The target was a bacterial GP-PDE domain-containing protein.

Target sequence: MALPRVDLPRLMAHRGLSAHAPENTLAAIRAAHAAGFEWVELDVQLLGDGTPVIWHDPGMRRCSDGRGKLSKLRLEQAREFDVGAWFADGFRGERMATLDETLAVMAELGMGLNLELKVARGRDPEALAESAIPRLLEALPYERRLVSSFSPAALEHSRSLADASSLALGVLCESLPRGWQAQVDAIQAYSIHCDWKRLKEKRARQISEAGIALLCYTANDPLAFKSRWDWGVAGVISDDPGRFIAAGISQQ

Starting nanobody, numbered sequentially along the chain: QVQLVESGGGSVQAGGSLRLSCAASGRTFDIIWLAWFRQAPGKERENVAVINDILGITYYAESVKGRFTISRDNAKNTVYLQMNSLKPEDTAVYYCAALEGHRRDDPGPDDFDYWGQGTQVTVSS

Nothing was measured in the laboratory; all structures and binding effects were computed predictions.

Round 1 tried L55V+D105Y on the starting nanobody, the first reference. L55 in CDR2 lay against target A31, A34 and A35, while D105 in CDR3 grazed target Q252. Predicted affinity was far lower. The variant could not be placed reliably, though a shorter valine may have left the alanine patch poorly covered.

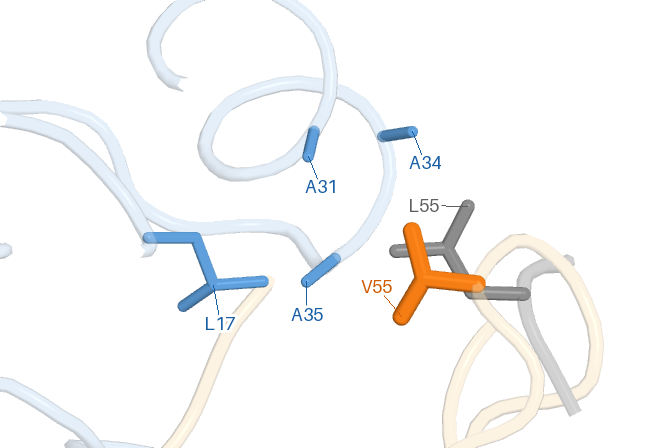
Binder L55V is shown near target A31, A34 and A35, with the old side chain gray, the new one orange and target residues blue. In every panel, a dashed line is a polar contact in that particular model; the text goes by what most predictions agree on, which may be fewer bonds.

Round 2 made two CDR2 replacements, N52Q+Y59D. N52 touched target A35; Y59 hydrogen-bonded to target H20 and D240 and rested against G242, R243 and A246. Computed binding went down sharply, and no dependable complex emerged. Trading a broad ring for a negative charge near target D240 was a plausible cause, although N52Q may have contributed.

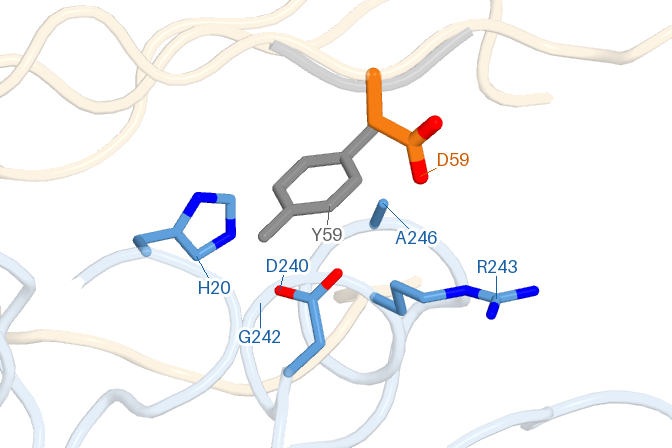
Binder Y59D appears among target H20, D240, G242, R243 and A246.

Round 3 introduced F29D+H102R+P107I. F29 in CDR1 had no lasting contact; in CDR3, H102 met target H33 and G36, and P107 brushed target Q252. The modelled interaction got stronger, making this the reference. Neither D29 nor R102 held a steady contact, and I107 only skimmed target R10. The nanobody shifted, however, bringing its F37 against target I249. That hydrophobic contact may have helped, but no single replacement could be credited.

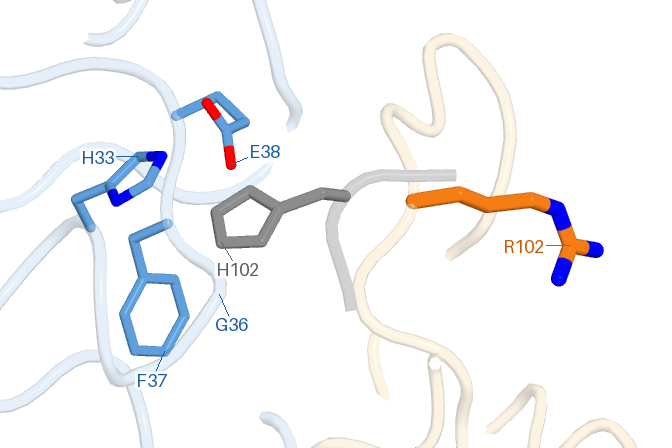
Binder H102R is drawn with target H33, G36, F37 and E38.

In round 4, CDR3 received D111N+F112W. D111 had lightly touched target I249, and F112 had leaned on target I245 and I249. The variant was a better predicted binder and became the reference. N111 had no persistent partner and W112 merely grazed target I245, so the contacts did not explain the gain.

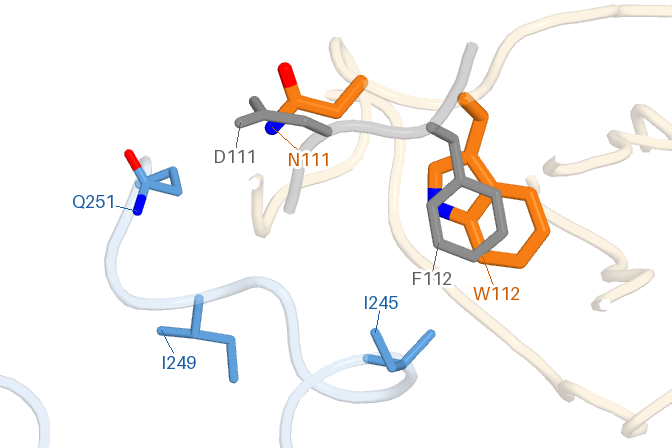
Binder D111N+F112W is shown beside target I245, I249 and Q251.

Round 5 tested Y59H+G108T. Y59 hydrogen-bonded to target D240 and covered G242, R243 and A246, while G108 in CDR3 just reached target G248. The pair was predicted to destabilize the complex severely. No trustworthy arrangement was found. Histidine may have been too short to stand in for tyrosine, or threonine may have strained a loop shape that glycine allowed.

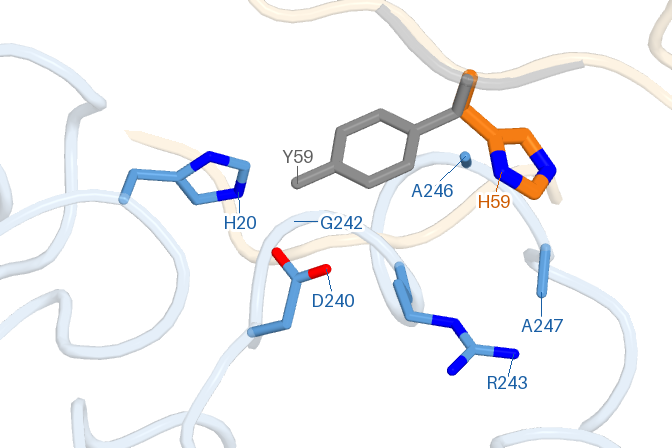
Binder Y59H is pictured with target H20, D240, G242, R243 and A246.

Round 6 brought N52E+Y59D. In the reference, N52 hydrogen-bonded to the backbone of target A35, and Y59 to target D240. Predicted affinity was much lower, with the new contacts unresolved. Glutamate cannot normally donate a hydrogen bond as asparagine can, and aspartate may have been repelled by target D240, so both attachment points were possibly compromised.

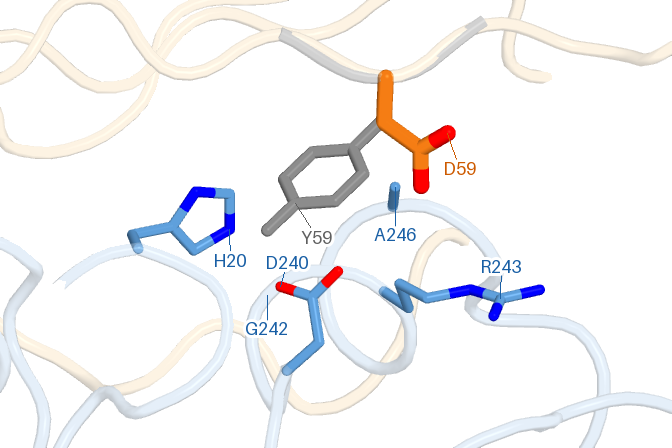
Target H20, D240, G242, R243 and A246 are drawn around binder Y59D.

Round 7 combined I57V+Y59T+P109R. I57 in CDR2 contacted target H20, Y59 occupied its site by target D240, and P109 in CDR3 lay against target Q252. The modelled interaction got far weaker, and the nanobody's position became uncertain. Shrinking two nearby side chains probably removed packing surface, while losing proline may have loosened CDR3.

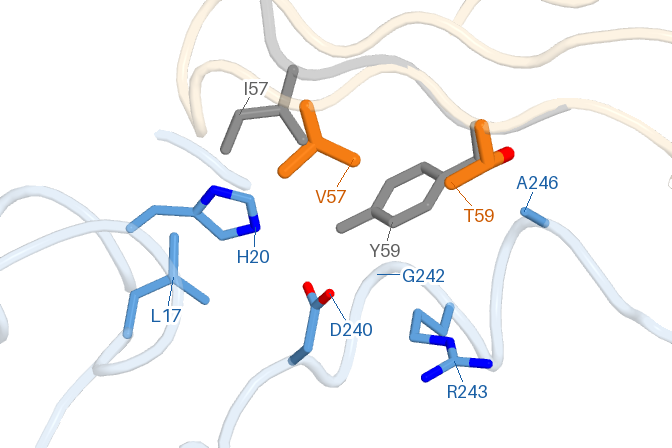
Binder I57V+Y59T appears with target L17, H20, D240, G242, R243 and A246.

The replacements in round 8 were L55Y+I57T+N111V. L55 covered target A31, A34 and A35, I57 touched target H20, and N111 had no regular partner. This was a much poorer predicted binder, without a credible bound structure. Tyrosine may have crowded the alanine patch, and threonine offered less nonpolar surface to target H20, but the effects could not be separated.

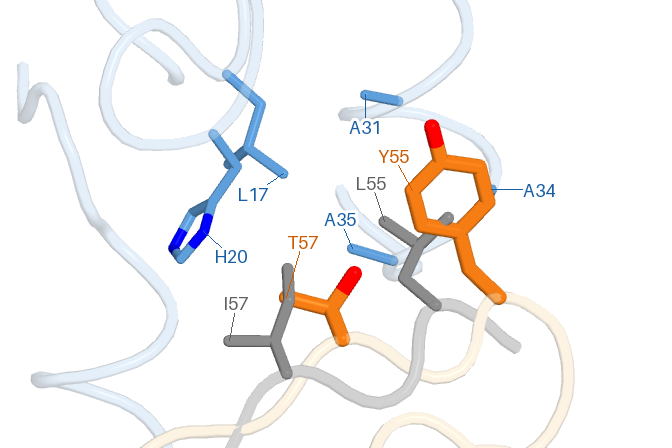
Binder L55Y+I57T is shown with target L17, H20, A31, A34 and A35.

Round 9 changed all three CDRs with W33V+N52Y+R102M. Binder W33 and N52 both hydrogen-bonded to the backbone of target A35, and the tryptophan also pressed against target F37, G242 and I245. R102 by now hydrogen-bonded to the backbone of target H33 and touched G36. Computed binding went down steeply, leaving no reliable contacts to inspect. Valine could supply neither tryptophan's broad ring nor its hydrogen bond, a likely cost, although the other replacements also disturbed bonding groups.

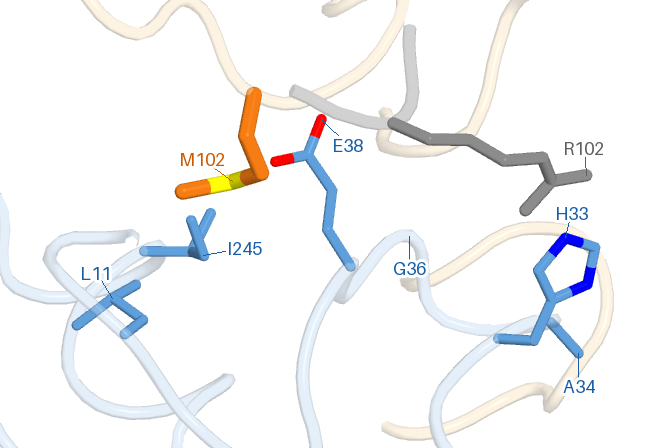
Binder R102M is drawn near target H33, A34, G36 and E38.

Round 10 examined I57V+R103S. I57 sat against target H20, while R103 in CDR3 lay along target E38 and hydrogen-bonded to it through its own backbone. The variant had far lower predicted affinity. V57 still reached target H20, whereas S103 made no lasting contact. This suggested that losing the hold on acidic target E38 mattered, without excluding a cost from the smaller valine.

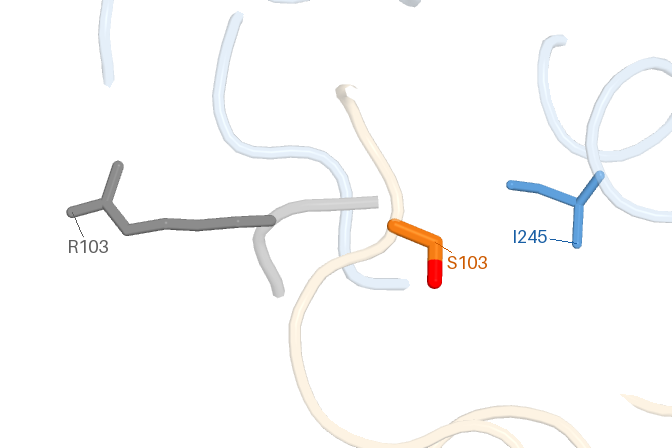
Binder R103S is pictured with target I245.

Round 11 applied I31T+G101P, in CDR1 and CDR3 respectively. Neither old residue had consistently touched the target. The pair was predicted to stabilize the complex, and the variant became the reference. T31 hydrogen-bonded to the backbone of target A34 and nestled against A34 and A35, while P101 met target G36. The nanobody shifted, its I54 leaving target A34 and its R103 leaving target E38. A small hydroxyl-bearing side chain apparently suited the accessible backbone there, and proline may have stiffened CDR3.

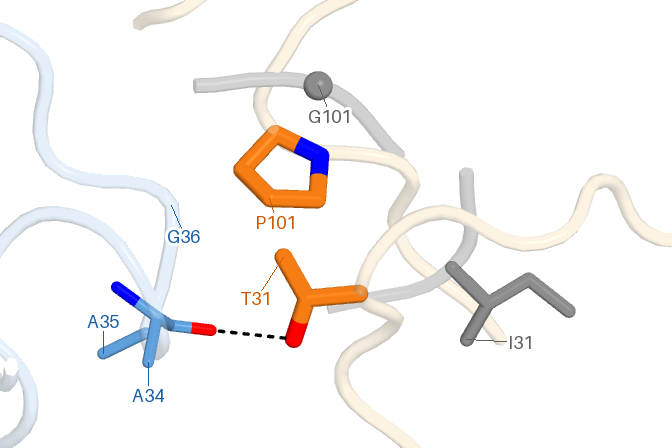
Binder I31T+G101P appears beside target A34, A35 and G36.

Round 12 tried W33F+Y59F+R102S. Binder W33 hydrogen-bonded to the backbone of target A35, and Y59 to target H20 and D240. R102 now bonded to both backbone and side chain of target H33 and formed a salt bridge with E38. The modelled interaction became much weaker, with no convincing placement. Both phenylalanines kept aromatic character but lacked hydrogen-bonding groups, and serine lacked arginine's reach and charge; any of these losses could have been responsible.

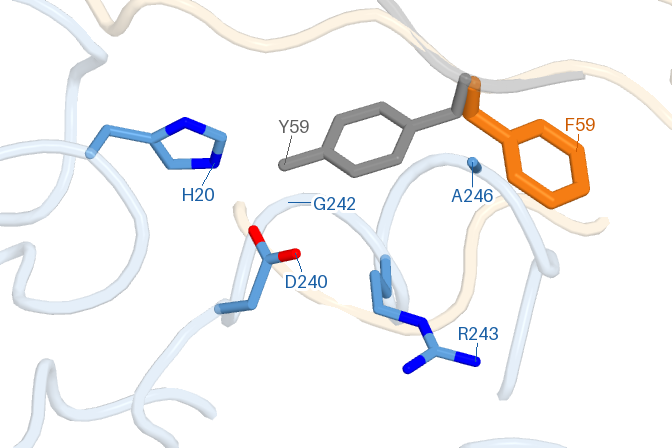
Binder Y59F is shown among target H20, D240, G242, R243 and A246.

Round 13 tested Y59A+L99W. Y59 spanned target H20, D240, G242, R243 and A246, and L99 in CDR3 rested on target I245. Computed binding went far down, and the bound geometry was unclear. Alanine presumably left the tyrosine's site empty, while tryptophan may have been too bulky beside target I245.

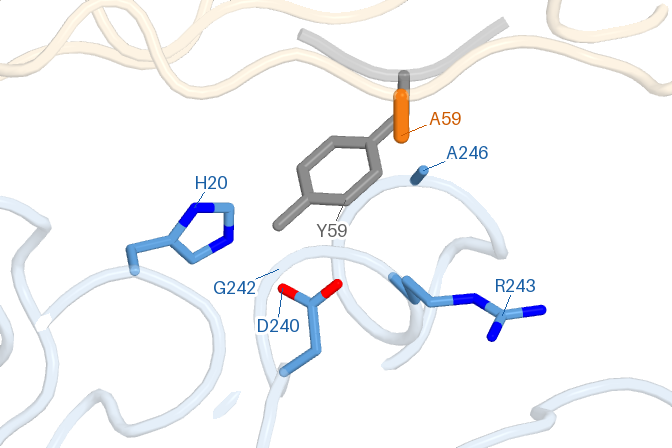
Target H20, D240, G242, R243 and A246 are pictured with binder Y59A.

Round 14 introduced L99E+R102K. L99 made a hydrophobic contact with target I245, and R102 engaged target H33 and E38. The result was a far poorer predicted binder whose contacts could not be assigned. Glutamate may have put a charge against a nonpolar surface, and lysine, though still positive, may not have reproduced arginine's hydrogen bonds.

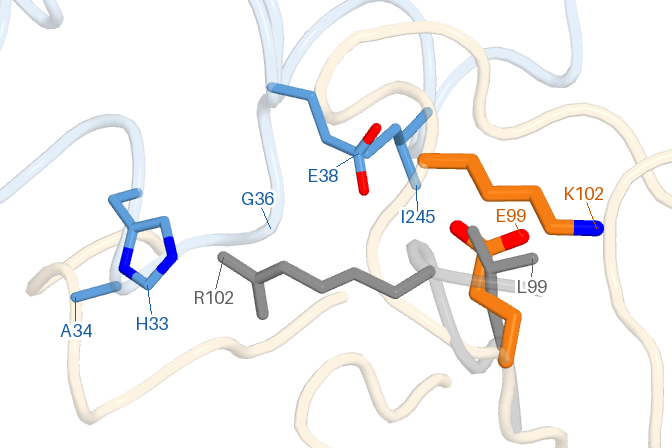
Binder L99E+R102K is drawn with target H33, A34, G36, E38 and I245.

The best design overall was the reference from round 11, carrying F29D+I31T+G101P+H102R+P107I+D111N+F112W. Its predicted affinity was far higher than that of the starting nanobody, and its interface was modelled with confidence.

Final sequence: QVQLVESGGGSVQAGGSLRLSCAASGRTDDTIWLAWFRQAPGKERENVAVINDILGITYYAESVKGRFTISRDNAKNTVYLQMNSLKPEDTAVYYCAALEPRRRDDIGPDNWDYWGQGTQVTVSS

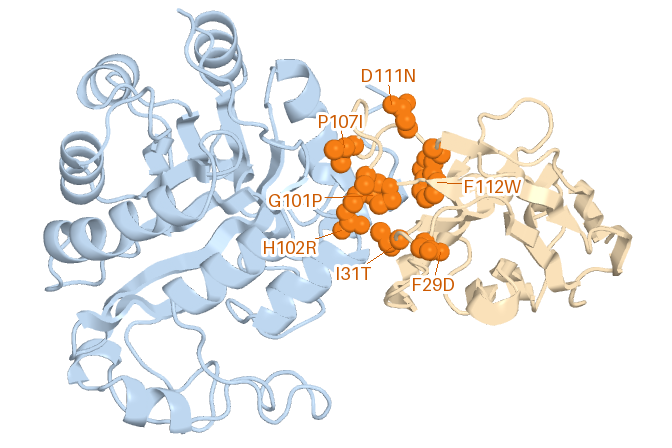
The whole final complex is shown with the target pale blue, the binder pale orange and side chains that differ from the start as orange spheres.

The predictions favored a binder that kept two aromatic side chains able to hydrogen-bond. Binder W33 linked the backbone of target A35 to the surface formed by F37, G242 and I245. Binder Y59 bonded to target H20 and D240 while covering G242, R243 and A246. Medium-sized aliphatic residues surrounded them: binder L55 on the alanine patch, I57 on target H20, V50 on target A246 and L99 on target I245.

Along target A34 to G36, the favored binder residues were compact: polar T31 and N52, and rigid P101. Binder R102 supplied a long, positive hydrogen-bond donor for target H33 and E38. Further along CDR3, P109 and W112 lay against target I245, and D110 formed a salt bridge with target R10 and a hydrogen bond with S250.

The predictions disfavored variants that replaced binder W33, N52 or Y59, resized L55, I57 or L99, introduced acid at 59 or 99, or gave up arginine at 102 or 103. Because replacements always came in groups, these remained inferences about individual positions. Every predicted gain left the central contact residues in place and changed CDR1 or CDR3 positions around them.